The target is ribosomal-protein-alanine acetyltransferase from Desulfonatronospira.

Target sequence: MVELVEQELCIVFLNQSHIRQLLKLEAQCFTLPWDETQFSRLMTGEHFKVLGMMECGELRGYLSFLHVRDQAEIMNLAVHPGKRQKGLGKKLMKALLGYCRIHGVQWISLEVRMSNVPAISLYQGFGFKEVGRREKYYTDTGEDALVLQLELADALKLPFSQKI

Starting minibinder sequence: MKRYKEEIRELVDELSEELGLRLAEGGDYTDEDIEEFVEALRGEPGLTDEEIEEFAEAQVKKIYANYNRRR

Computed backbone of the complex, before any changes:
Amino acid sequence: MVELVEQELCIVFLNQSHIRQLLKLEAQCFTLPWDETQFSRLMTGEHFKVLGMMECGELRGYLSFLHVRDQAEIMNLAVHPGKRQKGLGKKLMKALLGYCRIHGVQWISLEVRMSNVPAISLYQGFGFKEVGRREKYYTDTGEDALVLQLELADALKLPFSQKI
Amino acid sequence: MKRYKEEIRELVDELSEELGLRLAEGGDYTDEDIEEFVEALRGEPGLTDEEIEEFAEAQVKKIYANYNRRR
């Protein structure tokens, strides 16, 4: 008898074949989920990319971003509700940073709700800094967005990156 | 986020809001939408024509990704 061993988490780039899993996760994560047309349209072409966290063939989270030359912009970071607080967001961010270093990205930006303290804390833990605000950016609540940015060279120079 | 001059950032923001509202009513973005952003970015010094095209297309895709936004 072969004993089944639980697969470890792995992070891979997603493609059109993953859209149904993305839709399922979207419905579990957001009140205004993306639809199939949005994923299909954006995932055709060069700039839009999706890192997916797979566990035993199941999509447990994703990070979507745009990459153009020396710039990247995080679009969404989603983790299955039952898998939050297990460091999956941090793992997805580390994978993005690895991609960015390999591809010569110098600047990573994002917009986040002022009220999303957990996400803001995650990004700031990677060295993201507030560089602006967009007033009343979120139409459902009238909430402002923080604009956060990371310069990749600064992430490498932090003293604590070598461990305290 | 690309560091544009203030006037160009404001114009890009205005074009982005207009496109987002239109996309929220249904439909797709077009090459004409991309060209509007190309024209806005022509005022930014230090960008090549190829860079302007790429950044304009990326901005349009960002708006398309977020038209039912703001999560």
């Amino acid at each position: 008898m072969v004993e089944l061993v639980e697969q470890e988490l792995c992070i891979v780039f997603l493609n059109q074949s993953h859209i149904r899993q993305l839709l399922k996760l979207e419905a579990q994560c957001f009140t205004l989920p993306w639809d199939e047309t949005q994923f299909s349209r954006l995932m055709t072409g060069e700039h839009f990319k999706v890192l997916g966290m797979m566990e035993c063939g199941e999509l447990r989270g994703y990070l979507s971003f745009l990459h153009v030359r020396d710039q990247a912009e995080i679009m969404n970071l989603a983790v299955h509700p039952g898998k939050r607080q297990k460091g999956l967001g941090k793992k997805l961010m580390k994978a993005l940073l690895g991609y960015c270093r390999i591809h010569g990205v110098q600047w990573i930006s994002l917009e986040v709700r002022m009220s999303n303290v957990p996400a803001i804390s995650l990004y700031q833990g990677f060295g993201f800094k507030e560089v602006g605000r967009r007033e009343k950016y979120y139409t459902d609540t009238g909430e402002d967005a923080l604009v956060l940015q990371l310069e990749l060279a600064d992430a490498l120079k932090l003293p604590f990156s070598q461990k305290i | 986020m690309k560091r544009y001059k203030e006037e160009i950032r404001e114009l890009v923001d205005e074009l982005s809001e207009e496109l987002g509202l239109r996309l929220a009513e249904g439909g797709d973005y077009t090459d004409e939408d991309i060209e509007e952003f190309v024209e806005a970015l022509r005022g930014e010094p230090g960008l090549t024509d190829e860079e302007i095209e790429e950044f304009a297309e990326a901005q349009v895709k960002k708006i398309y990704a977020n038209y039912n936004r703001r999560r």

All structures and effects described here come from computer prediction, and none has been measured.

The first candidate carries E51N in helix 3 of the binder, where the glutamate rests against target R69. Predicted affinity is lower, so the starting design remains the baseline. Asparagine keeps that contact, but neighbouring binder E50 loses its salt bridge to the same arginine. The shorter, neutral side chain may suit this positively charged spot less well.

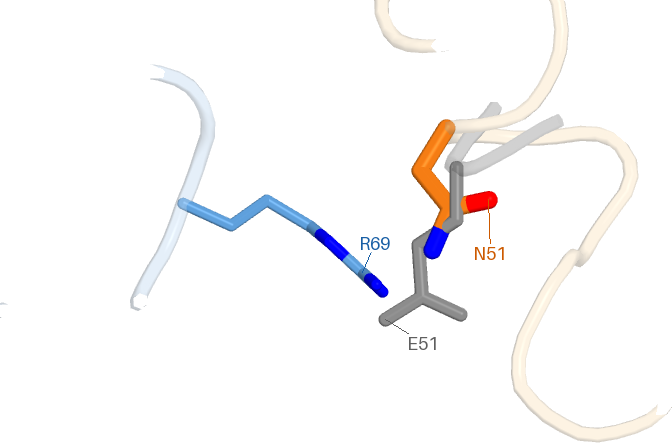
E51N beside target R69, with the old side chain in gray, the new one in orange and target residues in blue. In every panel, a dashed line is a polar contact in that particular model; some don't hold up in repeat predictions, and the text doesn't count them.

K61E reverses the charge of a helix 3 residue that lies against target L42. The modelled interaction gets stronger, and this becomes the baseline. Glutamate still touches L42 and adds packing and a hydrogen bond with target H47. A carboxylate is probably a better partner for histidine than lysine is.

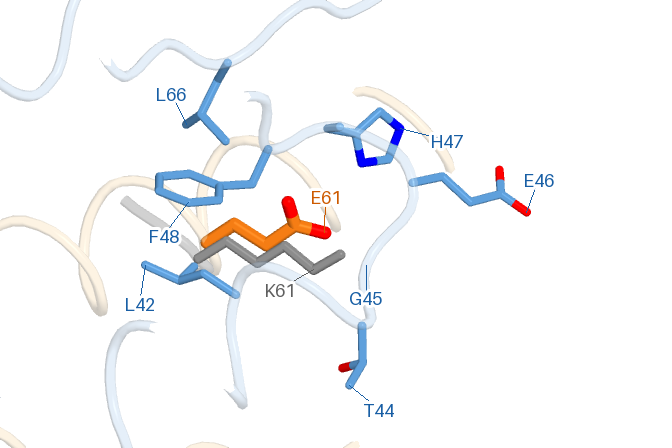
K61E with target L42, H47, F48 and L66.

The next candidate pairs E50R with N68W. Binder E50, in a loop, forms a salt bridge with target R69, while N68 in helix 3 hydrogen-bonds through its backbone to target T139. Computed binding is about level, and the baseline stands. R50 finds no lasting partner, whereas W68 lies against target W34 and Q38. The added packing may offset the lost salt bridge.

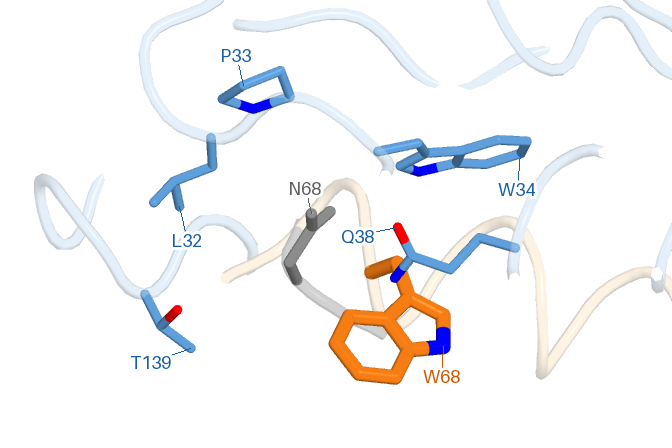
N68W near target W34, Q38 and T139.

N66W, R69H and R71V alter the binder's C-terminal end. N66 grazes target M75 and Y137, and R69 contacts target Y137 and Y138. R71 forms a salt bridge with target E26 and also engages F30, N76 and Y138. The modelled interface deteriorates, and the changes are dropped. W66 gains contacts with target E111, R134 and Y137, and H69 bonds to N76, but V71 only brushes R113. Losing the long, charged arginine at 71 plausibly outweighs the gains.

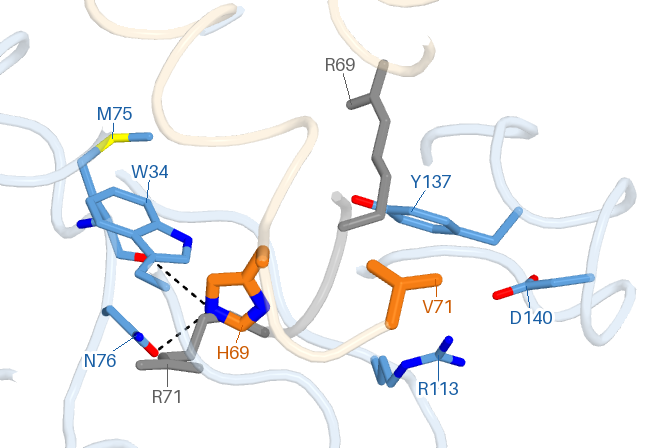
R69H and R71V near target N76, R113 and Y137, with the old binder laid onto the new pose.

Another candidate combines E54L and A58W in helix 3 with R70A in the tail. E54 pairs with target R69, A58 sits against target H47 and V68, and R70 contacts target L32 and R113. Predicted affinity decreases sharply, so the baseline is unchanged. W58 reaches target L66, V68, Q71 and E73, and A70 keeps the old contacts, but binder positions 50 and 54 both lose their salt bridges. That loss, or tryptophan's bulk in a site that held alanine, may be responsible.

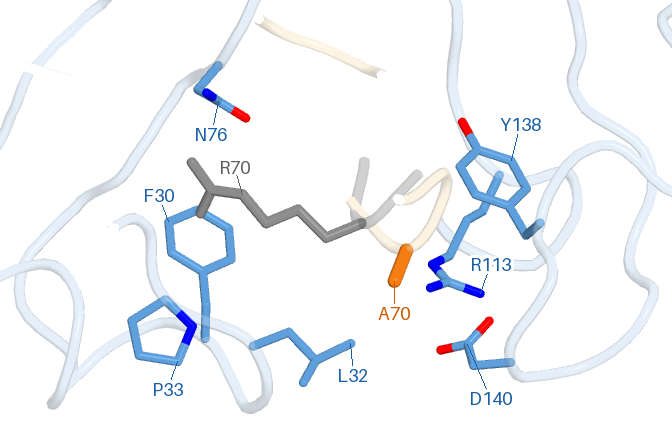
R70A among target L32, R113 and D140.

E61K, K62E and R71Q come together. Binder E61 bonds to target H47, K62 in helix 3 forms salt bridges with target E73 and E111, and R71 pairs with target E26. Computed binding goes down, and none is kept. K61 loses H47, and Q71 exchanges its salt bridge for hydrogen bonds around target E111, R113 and Y123. E62 now faces two acidic residues, making repulsion a likely contributor.

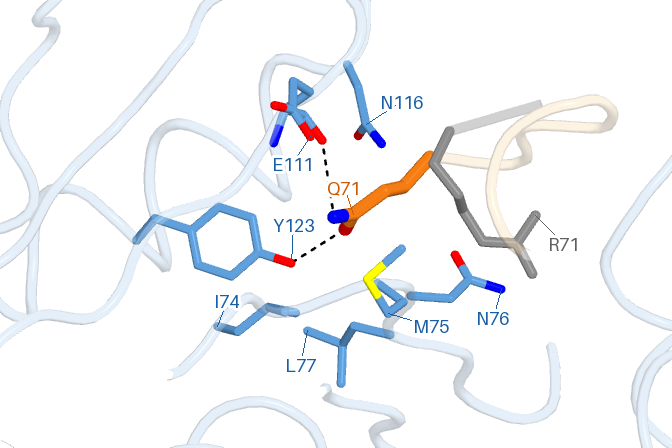
R71Q with target N76, E111 and Y123.

E50M and E54I replace two binder glutamates that pair with target R69. They come with Y64F, at a helix 3 tyrosine lying on target Q38, R41 and L42. The modelled interaction gets weaker, leaving the baseline in place. F64 preserves the ring's packing, but M50 has no stable contact and I54 only skims target H47 and V68. Binder E51 picks up a salt bridge to the arginine, apparently without making up for the two lost.

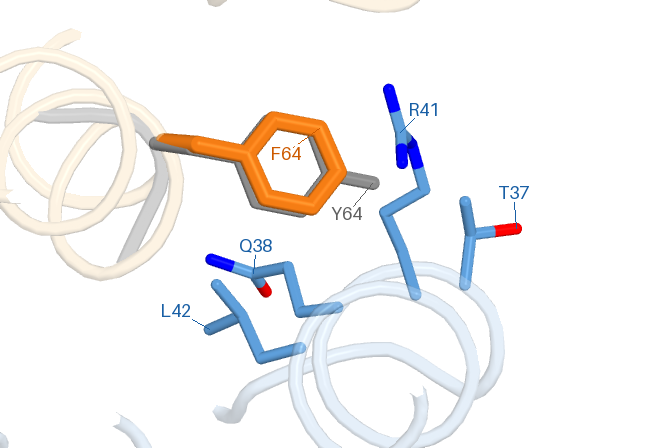
Y64F against target T37, Q38, R41 and L42.

Y64Q and Y67L replace two helix 3 tyrosines, the first touching target Q38, R41 and L42 and the second Q38. Predicted affinity is far lower, and the pair is discarded. The binder can no longer be placed reliably, so its new contacts are unknown. The rings may supply a broad packing surface that these smaller side chains cannot.

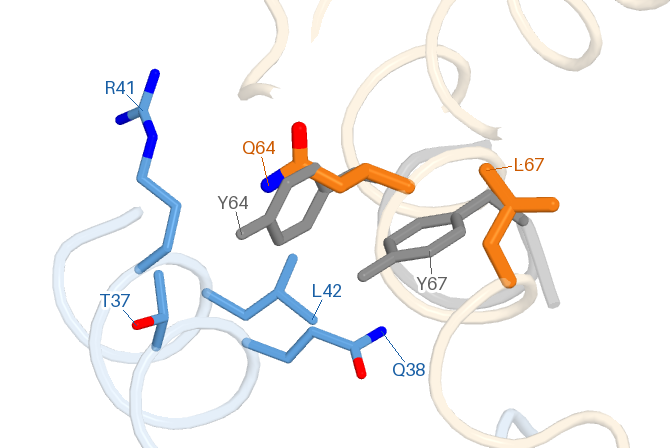
Y64Q and Y67L near target Q38, R41 and L42, with the variant laid onto the earlier design's pose.

E51Q returns to the binder glutamate resting on target R69. Predicted affinity hardly moves, and the baseline keeps E51. Glutamine holds the same contact. Since it is neutral like asparagine but as long as glutamate, reach seems to matter more than charge here.

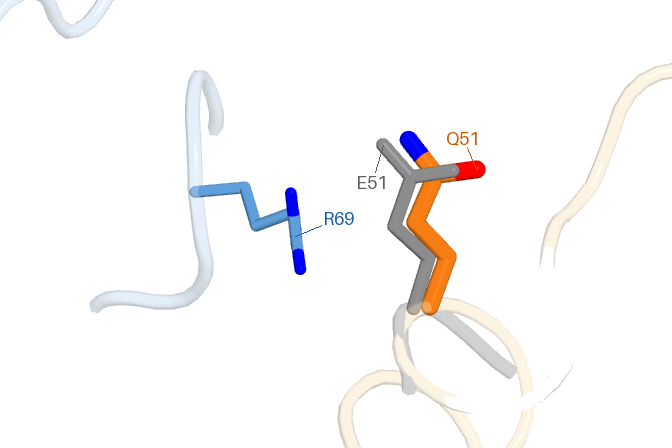
E51Q beside target R69.

Two helix 3 changes follow, E61L and N68G. E61 touches target L42 and bonds to H47, and N68 makes a backbone hydrogen bond to target T139. Computed binding goes down steeply, and neither is retained. L61 contacts target L42, H47 and L66 without the hydrogen bond, while G68 has no persistent contact. The binder shifts, and its D28 and Y29 let go of target R41. The lost polar contacts could explain this, as could glycine loosening the helix.

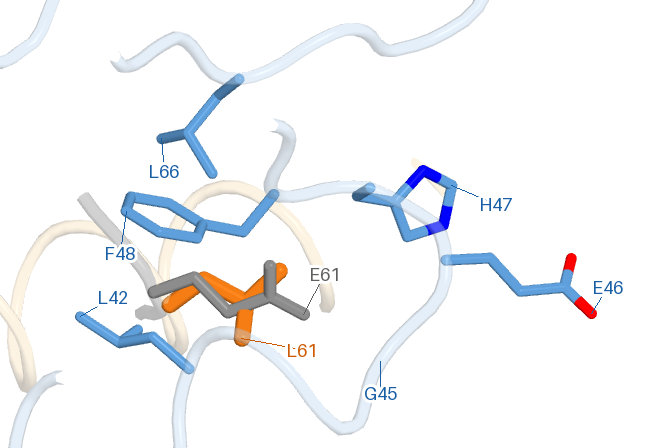
E61L with target L42, H47 and L66.

R3F, A24L and A65I fall in the binder's N-terminal loop, helix 1 and helix 3, respectively. Only A65 has a steady contact, with target W34. The modelled interface improves, and all three enter the baseline. F3 and L24 make no lasting contact, but I65 fits among target W34, L42, F48, L66 and M75, a hydrophobic pocket well suited to a branched side chain. Binder M1 and K2 also form backbone hydrogen bonds to target E73 and Q71. Either development could account for the gain.

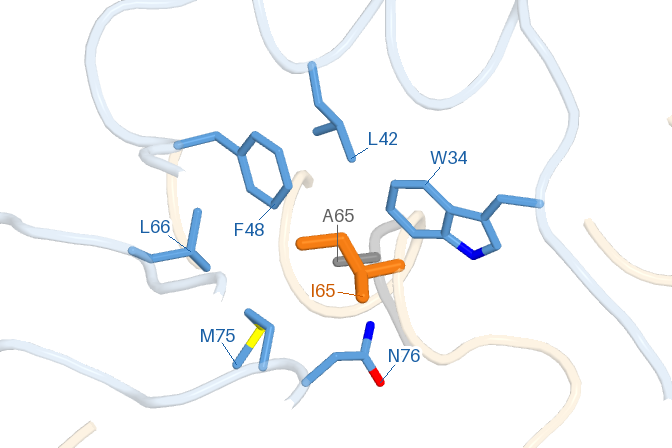
A65I among target W34, L42, F48, L66 and M75.

The next candidate has N66H and R70Q. Binder N66 lightly touches target M75, E111 and Y137, and R70 contacts target R113 and D140. Predicted affinity increases, and both changes are carried forward. H66 lies against target Y137 and Y138 and bonds to the Y137 backbone, while Q70 touches Y138 and bonds to the T139 backbone. Together they appear to fit this target loop's mixture of aromatic rings and exposed backbone. Elsewhere, binder E57 replaces E61 as the hydrogen-bond partner of target H47.

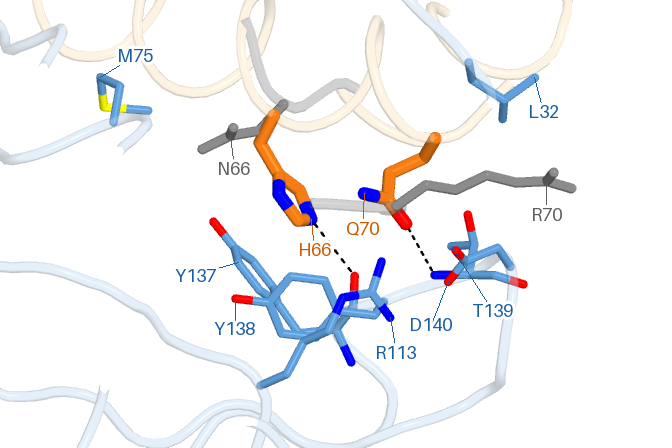
R70Q and N66H along target Y137, Y138 and T139.

E51Y and N68T both lie in helix 3, where E51 rests on target R69 and N68 now bonds to target Q38. Computed binding goes up, giving a new baseline. Y51 keeps the arginine contact, and T68 hydrogen-bonds to both target W34 and Q38. A ring is a good surface for arginine to lie on, and the extra bond may help too, though the two effects cannot be separated.

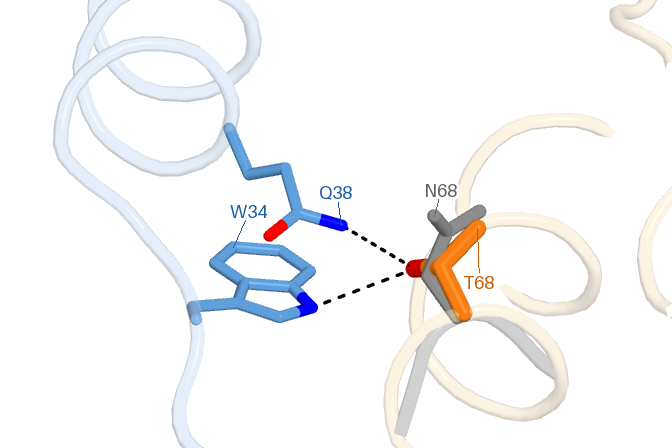
N68T with target W34 and Q38.

D28E, E54R and R71Q are tried together. Binder D28, in a loop, pairs with target R41, E54 pairs with target R69, and R71 by now only brushes target L32. The modelled interaction is essentially unchanged, so the baseline stays. E28 preserves its salt bridge, R54 switches to target E46 and H47, and Q71 has no regular partner. One ion pair seems to substitute for another at 54, and position 71 has little left to lose.

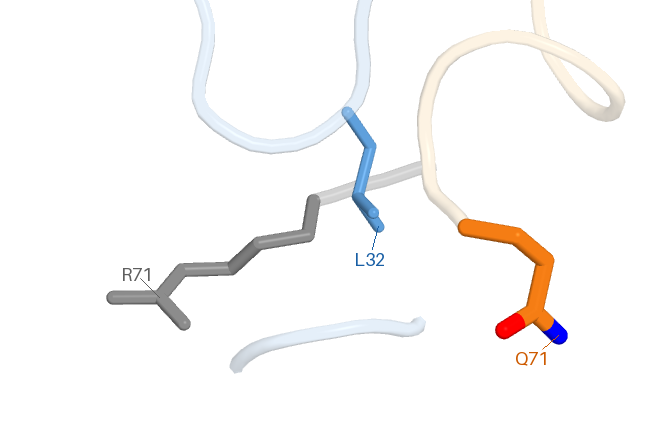
R71Q near target L32, with the old binder laid onto the new pose.

Y64W and I65A change adjacent helix 3 residues. Y64 contacts target W34, R41 and L42, with a hydrogen bond to R41, and I65 fills the hydrophobic pocket. Predicted affinity is about the same, and the pair is not adopted. W64 covers target Q38, R41 and L42, while A65 retains only W34 from the pocket and adds a backbone bond to Q38. The larger ring may compensate, or isoleucine may contribute less than its contacts suggest.

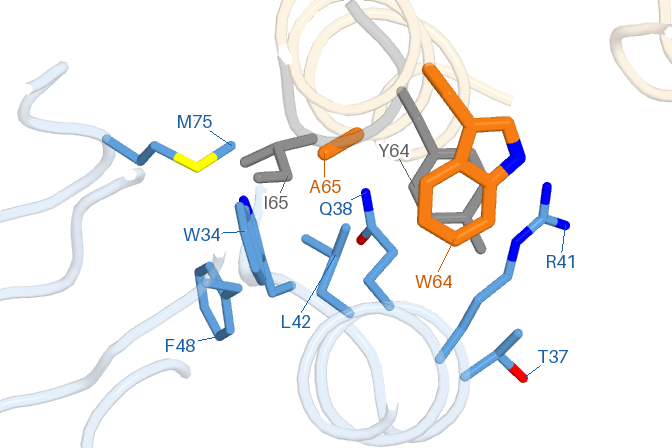
I65A and Y64W with target W34, Q38, R41 and L42.

K2N is combined with E54R. Binder K2, in the N-terminal loop, lies on target W107 and bonds through its backbone to target Q71, while E54 pairs with target R69. Predicted affinity decreases, and the baseline holds. N2 trades both contacts for a hydrogen bond to target Q149, and R54 again turns to E46. Because E54R was tolerated in other company, the loss of lysine's long chain against W107 is the likelier cause.

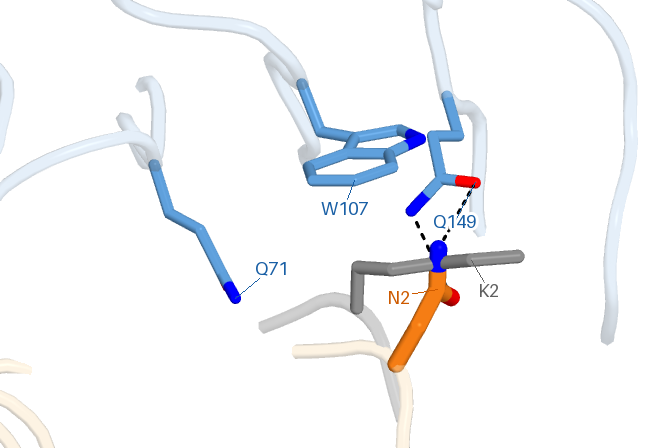
K2N near target Q71, W107 and Q149.

E61N shortens and neutralizes the helix 3 glutamate, which now touches target L42 and L66. The modelled interface deteriorates, so E61 stays. Asparagine touches the same two residues, and the contacts do not explain the difference. Glutamate's charge or greater preference for helices may matter.

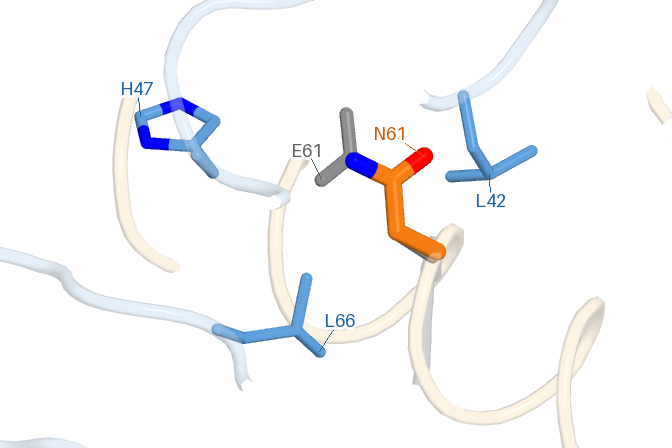
E61N with target L42, H47 and L66.

K2L and Y64Q alter separate parts of the binder. K2 engages target Q71 and W107, and Y64 engages target W34, R41 and L42. The modelled interaction gets much weaker, and both are rejected. L2 keeps only W107, Q64 keeps only R41, and the binder shifts, losing the backbone bond from its M1 to target E73. Both candidates containing Y64Q suffer large predicted losses, which points to the missing ring, although that change is never tested alone.

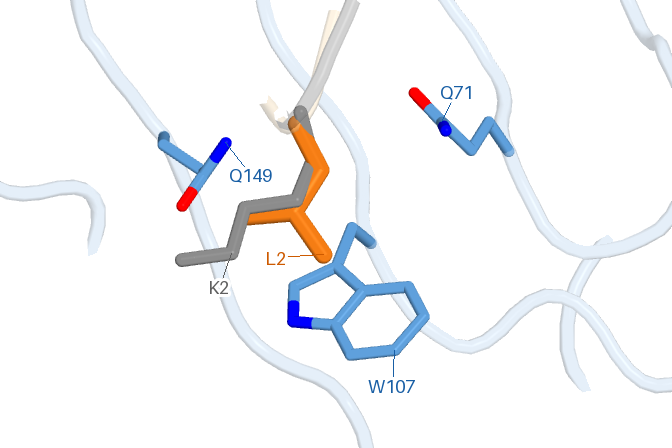
K2L near target Q71, W107 and Q149.

The best design overall carries R3F, A24L, E51Y, K61E, A65I, N66H, N68T and R70Q. Its predicted affinity is far higher than that of the starting design, and its interface is modelled with confidence.

Final sequence: MKFYKEEIRELVDELSEELGLRLLEGGDYTDEDIEEFVEALRGEPGLTDEYIEEFAEAQVEKIYIHYTRQR

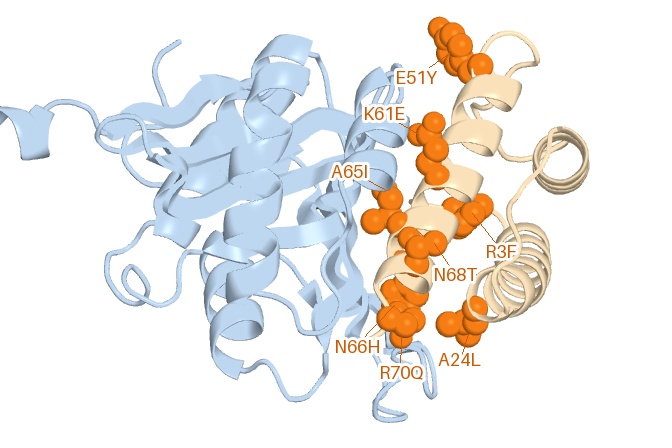
The whole final complex, with the target in pale blue, the binder in pale orange and side chains that differ from the start as orange spheres.

The predictions favor a binder whose helix 3 carries most of the interface. They support an aromatic ring at 64 over target R41 and L42, and glutamate at 61, the only position where a change made alone brings a gain. Isoleucine at 65 suits the pocket around target W34 and F48, though alanine is tolerated alongside W64. Histidine at 66 and glutamine at 70 suit the target's Y137 to T139 loop, and threonine at 68 bonds to target W34 and Q38, with each of these supported only in combination.

Around this core, the predictions favor lysine at 62 facing target E73 and E111, an acid at 28 for target R41, and glutamate at 54 with a long or aromatic residue at 51 for target R69. Lysine at 2 helps hold the N-terminus near target Q71 and W107. They disfavor asparagine at 51 or 61 and, on evidence from combined changes, glutamine at 64, an acid at 62, aliphatic residues at 54, tryptophan at 58 and glycine at 68.